# Varying a minibinder against a GIY-YIG domain protein

Our target is a GIY-YIG domain-containing protein from Gammaproteobacteria.

Target sequence: MTEFTVVDISWSDRIKIHYDPDQQVHGLPEADGFQRTGFYCLYGRHPVYGPDVLLYIGETKMSATGRSFRARLGEHLKGRFWYHANLSVSLGTLEEGQQLTAQAIRAVESVLIAAHKPALNCRHIDCAMPGAEQYLIRNWEFPGALQHECSGYYWR

Starting minibinder: DEQLEDLAESFQFFLRALGHRLRNDDDIDLDDELARVLYQYFSSILRAASGDEAAEVLARIFGDVSDRVWDELARLFRDHPQLRPYLSEFRRAR

Predicted structure:
């Protein structure tokens, strides 16, 4: 009998990322949700695929030391996404009471990447990481471009 | 059309951001990434428009590009063979 672990993620509505034209930098708005940790989906303009494309799926290293969305996305906006126009983000948080190891968090992230193939992710685009086959991910609230349900077993 | 105008605006955003980065950093260690982005923009514009329309759009996009940004783009074209098919359009855009 094959058993799997259900992971429920609730996604925020899209939050526009501010662009300061005078300083030419992206900045996160003052929203309460950025103090939390979890998964995130970045959307923006892609030179081939057009506007409002799912560009990147990541996680905030929700290990015991934890990093907020604000800290992690701030790094990305300076390092990797500095030249992308019209950025927005959806923040995904685990259902209350769910506890995942650091390995499980990376596995879940890899399933989300494999299932949706965001335009700018480089790893796990073909298959999820080893050990991810045990997870069934369900995406709630405002999943945007995400499927309602993603199977790690399918993307092994 | 609206797709071409949106693409042109996005490309201009990229070029302005590059100019800002160059003023604050001497070299950019993202050569392969920047060349890929240039390839994607040129191929997308030449797919969405042709002939004189594409040349006119590219001329508008590069119209207020600084000499420093232009020189960096020229270096990318020189160093990255995937950009060679677009070299004549690039040279004519300024």

Every structure and every effect on binding here is a computed estimate, presumably a reasonable one, and none has been measured.

## Target Tyr83 and Trp82

We begin with Val37→Thr, in helix 2 of the binder, and this variant comes out far ahead in the prediction. Valine rests against target Tyr83, and threonine does too, with nearly the same shape but a hydroxyl in place of one methyl group. Nearby, binder Glu33 gives up its hydrogen bond to Tyr83 and forms a salt bridge with target Arg80.

A small, partly polar side chain may suit the neighborhood of a tyrosine, although these contacts hardly account for so large an effect. We keep Thr37, and this design becomes the parent sequence, the one against which new variants are compared.

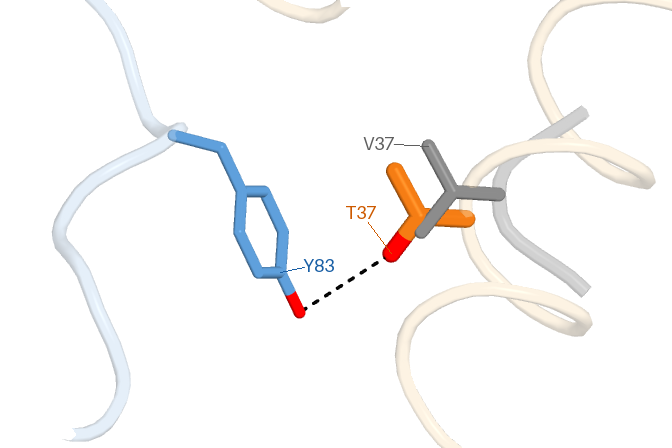
Val37→Thr beside target Tyr83, with the old side chain in gray, the new one in orange and target residues in blue. In every panel, a dashed line is a polar contact in that particular model; the description keeps to bonds found in a majority of the models.

Next is Gln3→Arg, near the start of the binder's helix 1, which leaves predicted binding essentially unchanged. Neither glutamine nor arginine makes a lasting contact with the target, so the added positive charge apparently has no partner. The parent sequence keeps Gln3.

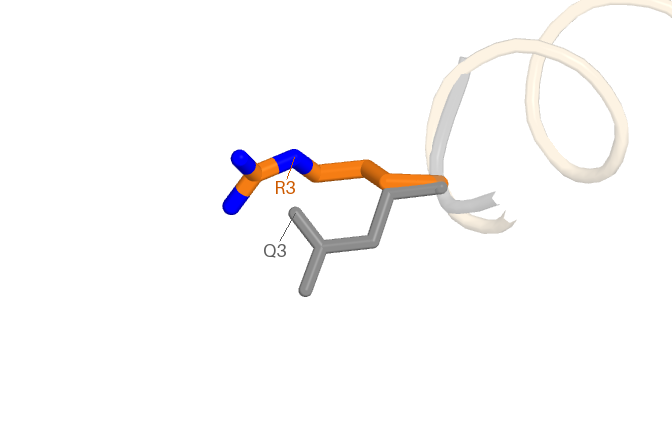
Gln3→Arg, with no target residue near enough to be drawn.

Farther along helix 1 we try Arg21→Trp, and the variant is predicted to bind far more weakly. In the parent sequence, the arginine donates a hydrogen bond to the backbone of target Lys78 while lying against target Trp82. With tryptophan, the binder can no longer be placed reliably, so we have no new contacts to read. A broad, rigid ring probably cannot imitate a flexible chain that both covers Trp82 and reaches a backbone carbonyl. Arg21 stays.

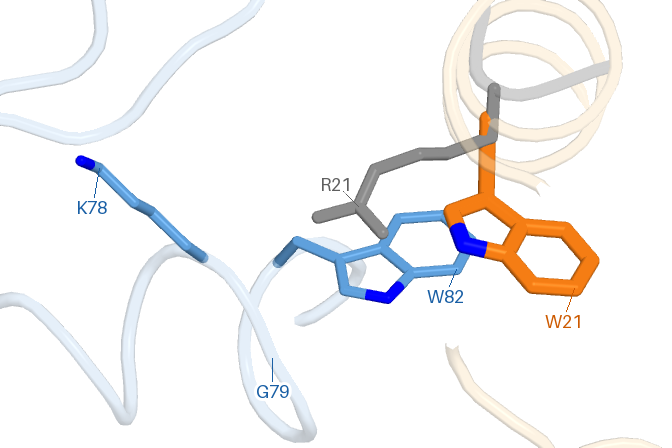
Arg21→Trp, shown with target Lys78, Gly79 and Trp82.

## The target loop from Arg45 to Val48

Back in helix 2, Tyr41→His falls far behind in the prediction. Tyrosine sits against target Pro47, a familiar pairing of an aromatic face with a proline ring. Histidine still touches that proline, and binder Leu30 even picks up contacts with target Gly79 and Arg80.

The contacts alone therefore do not explain the loss. Perhaps the smaller, more polar ring covers the proline less well, or supports the binder's own fold less well. We stay with Tyr41.

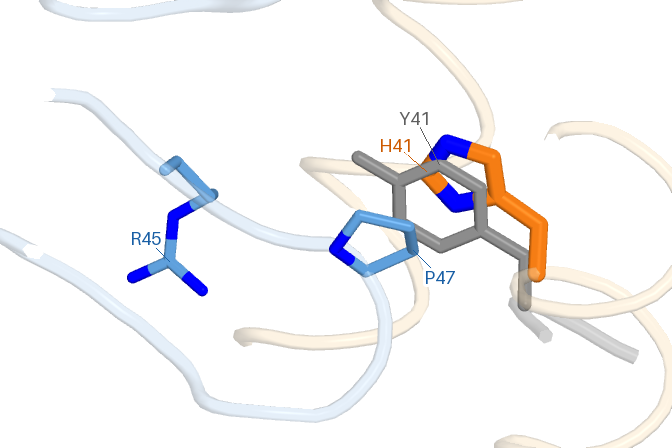
Tyr41→His, shown with target Arg45 and Pro47.

Now we change two positions in helix 2 together, Glu33→Phe/Ser44→Asp, and the result is greatly inferior by the score. In the parent sequence, Glu33 pairs with target Arg80, and Ser44 forms a hydrogen bond with the backbone of target Pro47. The variant has no dependable binding arrangement.

Phenylalanine brings considerable bulk to the first site. At the second, aspartate ordinarily cannot donate a hydrogen bond as the serine hydroxyl can. Either could be responsible, and we keep neither.

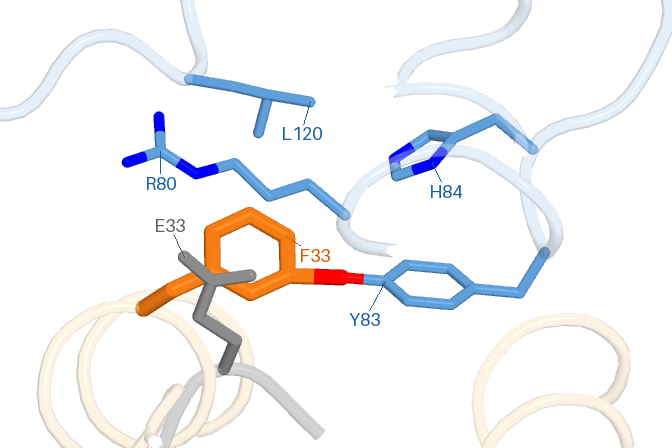
Glu33→Phe, shown with target Arg80, Tyr83, His84 and Leu120.

With Arg47→Ala, also in helix 2, predicted binding is about level with that of the parent sequence. This binder position has no persistent contact with the target before or after the change, which probably explains why removing a long, charged side chain matters so little. The parent sequence is left as it is.

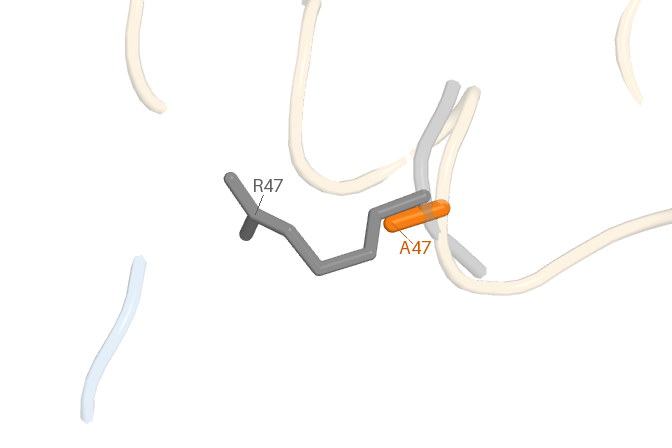
Arg47→Ala, with no target residue within drawing distance.

The variant Ser10→Leu, in helix 1, is predicted to bind much worse. Serine lies against target Arg45, and leucine occupies the same place, so no lost contact explains the drop. One reading is that space is tight here, and that a branched hydrophobic side chain crowds the arginine or holds the helix away from the target. We do not carry the leucine forward.

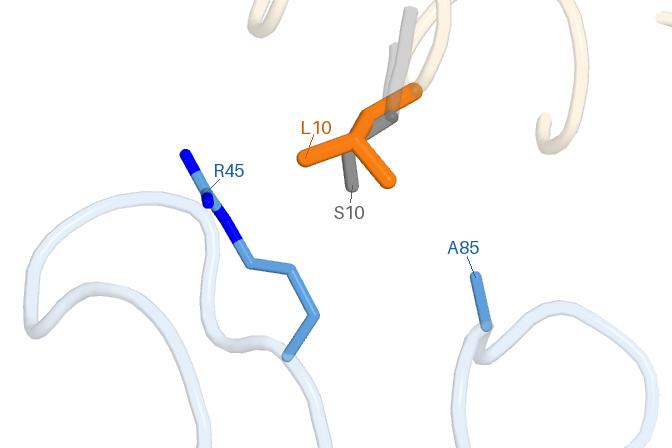
Ser10→Leu, shown with target Arg45 and Ala85.

## Helix 1 along target Trp82 and Gln24

We return to binder position 21 with Arg21→Glu, which is predicted to bind more weakly. Glutamate still lies against target Trp82, but the hydrogen bond to the backbone of target Lys78 disappears. That makes chemical sense, since a carboxylate has no hydrogen to offer a carbonyl, and its negative charge is also a poorer match for an aromatic face.

Together with the tryptophan variant, this suggests that touching Trp82 is only part of the job, and that arginine's reach and donor groups matter too. Arg21 remains.

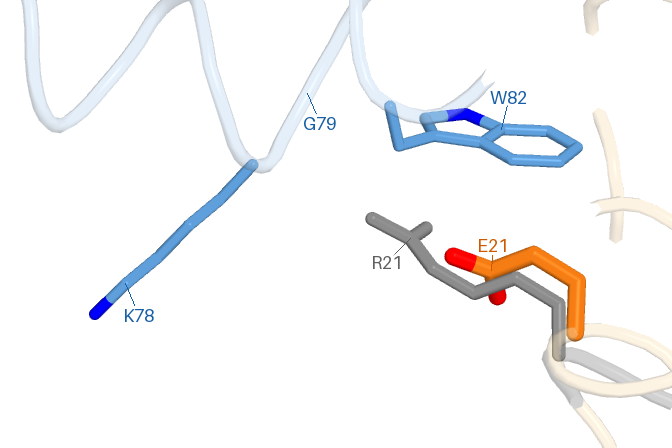
Arg21→Glu, shown with target Lys78, Gly79 and Trp82.

The pair Leu18→Ile/Tyr41→Val, one change in each of helices 1 and 2, comes out far behind in the prediction. In the parent sequence, Leu18 only grazes target Trp82, while Tyr41 covers target Pro47. After the changes, the binder's position on the target is uncertain.

Valine removes the aromatic ring, and both new residues branch close to the backbone, which helices tend to disfavor. The histidine variant makes position 41 a suspect, but we cannot separate the two effects. Both changes are dropped.

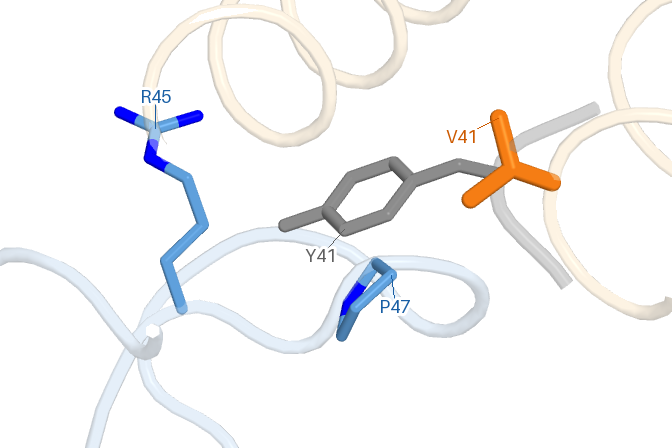
Tyr41→Val, shown with target Arg45 and Pro47.

At the end of helix 1, Arg23→Ile makes no appreciable difference to the prediction. The arginine's hydrogen bond to target Gln24 goes, and isoleucine finds no stable contact in its place. Elsewhere, binder Asp6 loses its salt bridge with target Arg45, and binder Arg16 loses a backbone hydrogen bond with Gln24.

We can infer that these polar links contribute little overall, perhaps because water can satisfy the same groups. With nothing gained, the parent sequence retains Arg23.

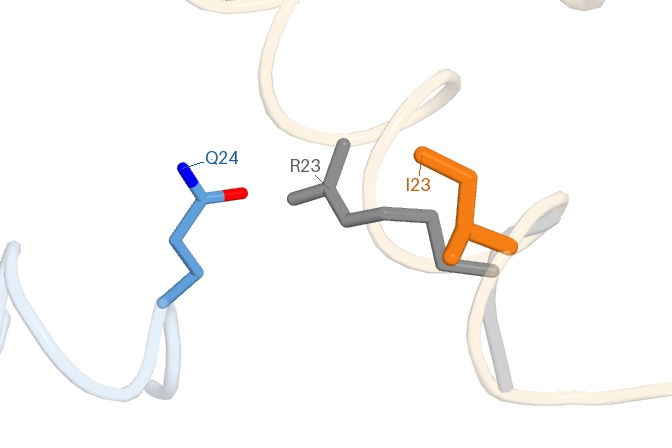
Arg23→Ile, shown with target Gln24.

Next comes Phe13→Tyr/Leu34→Trp, which is predicted to bind far less tightly. In helix 1 of the parent sequence, Phe13 nestles among target Tyr19, Tyr83, His84 and Ala85. From helix 2, Leu34 meets target Trp82 and Tyr83. With both enlarged, no trustworthy complex emerges.

Tyrosine may push a hydroxyl into a site with no room for it, and tryptophan may overfill the space that leucine occupies. We cannot say which matters more, so Phe13 and Leu34 both stay.

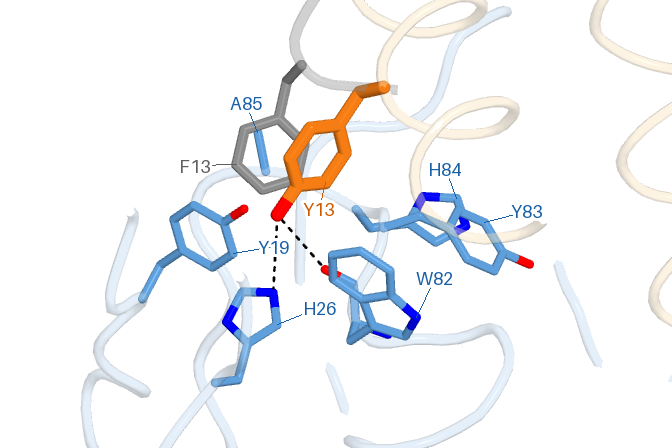
Phe13→Tyr, shown with target Tyr19, His26, Trp82, Tyr83, His84 and Ala85.

Changing Leu18→Glu on its own gives a variant that is far inferior by the score. The leucine in helix 1 makes only a glancing contact with target Trp82, yet with glutamate the binder has no well-defined place on the target. So slight a contact does not explain the result. Leu18 may help hold the binder's helices together, or may sit in hydrophobic surroundings where a charge is costly. We keep the leucine.

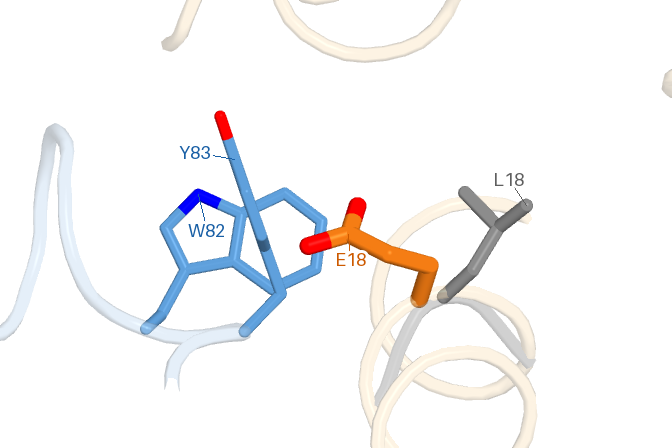
Leu18→Glu, with the variant laid onto the earlier design's pose, shown with target Trp82 and Tyr83.

The combination Leu18→Gln/Ser44→Met is predicted to bind much more weakly. The parent's light touch on target Trp82 and its hydrogen bond to the backbone of target Pro47 give way to an arrangement too uncertain to interpret.

Glutamine puts a polar group where leucine was, while methionine is larger than serine and lacks its hydroxyl. Either might be enough. Serine 44 of the binder has been changed only in company, so its individual importance is unresolved. Neither change is carried forward.

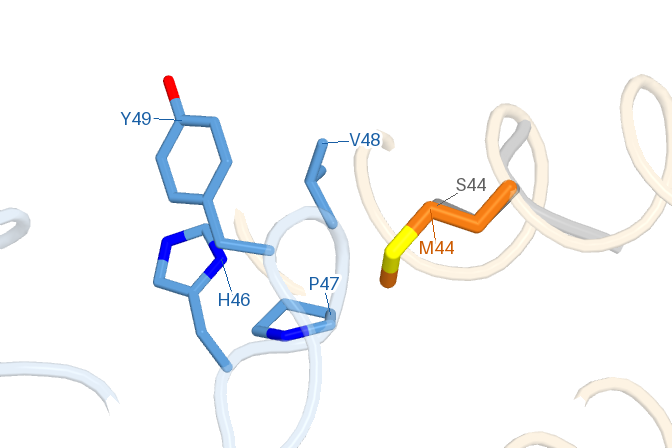
Ser44→Met, with the variant laid onto the earlier design's pose, shown with target His46, Pro47, Val48 and Tyr49.

## Facing target Arg45 and Arg80

Now we take Asp6→Gly/Glu33→Ala, in helices 1 and 2 respectively, and this variant is predicted to bind better. In the parent sequence, Asp6 forms a salt bridge with target Arg45, and Glu33 forms one with target Arg80. Both bridges vanish, leaving glycine just brushing Arg45 and alanine just brushing target Tyr83.

Exposed salt bridges often give little net benefit, because the charges must shed water and the side chains lose freedom. Smaller residues may also let the surfaces settle together, which would fit the poor prediction for the variant containing Phe33. We cannot assign the gain to either change, and both enter the new parent sequence.

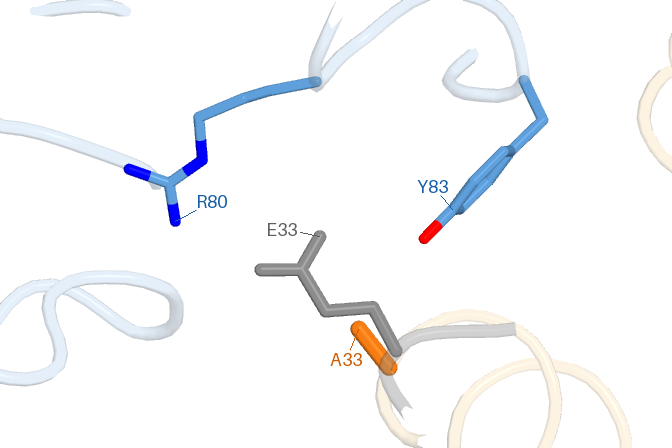
Glu33→Ala, shown with target Arg80 and Tyr83.

One helical turn from position 6, Ser10→Gly comes out ahead in the prediction. In the current parent sequence, serine both leans on target Arg45 and forms a hydrogen bond with it, whereas glycine scarcely reaches it. Meanwhile, binder Phe13 gains a contact with target His26.

Recall that leucine here was predicted to be much worse than serine. The series suggests that room at this position is worth more than the hydrogen bond, possibly because it lets Phe13 sit more fully in its site. Gly10 joins the parent sequence.

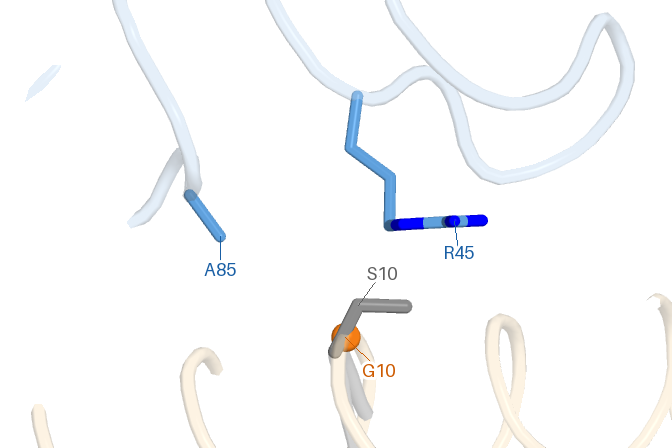
Ser10→Gly, shown with target Arg45 and Ala85.

With Gly6→Val/Arg23→Tyr, at opposite ends of helix 1, the variant is predicted to bind worse. Glycine skims target Arg45, and valine skims both that residue and target Pro51. Arg23 is only faintly in contact with target Gln24, and tyrosine makes no lasting contact. Binder Glu9 gains a salt bridge with Arg45, but Phe13 loses its contact with target His26.

Added bulk at position 6 may nudge the helix. The tolerance for isoleucine at position 23 makes that reading tempting, but tyrosine could contribute as well. We keep Gly6 and Arg23.

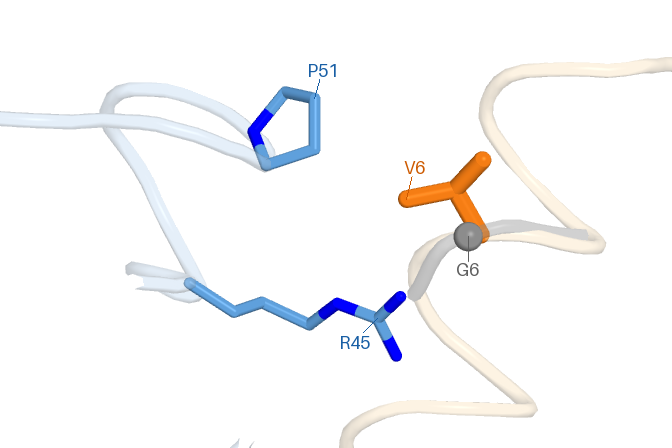
Gly6→Val, shown with target Arg45 and Pro51.

## The interface as a whole

The best design carries Asp6→Gly/Ser10→Gly/Glu33→Ala/Val37→Thr. It is predicted to bind far better than the starting design, and its interface is modelled with confidence.

Final minibinder: DEQLEGLAEGFQFFLRALGHRLRNDDDIDLDDALARTLYQYFSSILRAASGDEAAEVLARIFGDVSDRVWDELARLFRDHPQLRPYLSEFRRAR

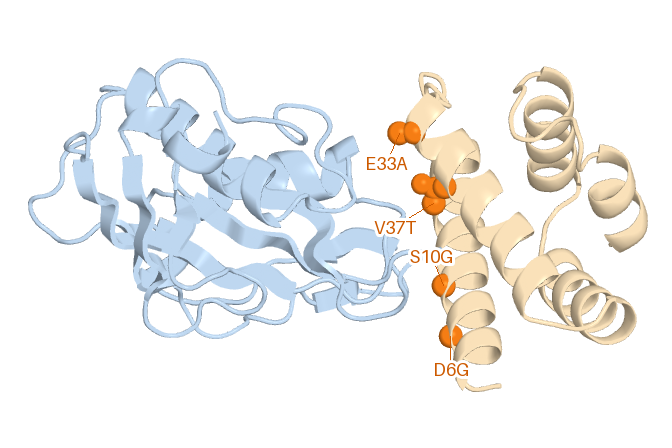
The whole final complex, with the target in pale blue, the binder in pale orange and the side chains that differ from the start as orange spheres.

So what does this target want? The predictions favor close, mostly hydrophobic coverage of its Trp82 and Tyr83, supplied by binder Phe14, Ala17, Ile28 and Leu34, with Phe13 reaching among target Tyr19, His26, Tyr83, His84 and Ala85. Beside Tyr83, they strongly prefer threonine to valine at binder position 37. They also favor arginine at position 21, where it both lies against Trp82 and bonds to the target's Lys78 backbone, and leucine at position 18, despite its slight contact.

At target Pro47, the predictions favor tyrosine at binder position 41. Binder Leu7 and Gln40 add packing there, and Ser44 supplies a hydrogen bond to the backbone. At another edge, binder His20 bonds to the backbone of target Gln23 and rests against Gln24. Several of these residues were never varied alone, so their roles are read mainly from the modelled structure.

Facing target Arg45, the predictions favor leaving room, most clearly with glycine at binder position 10. Small residues at positions 6 and 33 are favored as a pair, even at the cost of salt bridges, while the single changes at positions 3, 23 and 47 make little difference. What the predictions advise against is bulk at position 10, a negative charge at 18 or 21, tryptophan at 21, replacing the tyrosine at 41, and enlarging Phe13 and Leu34 together.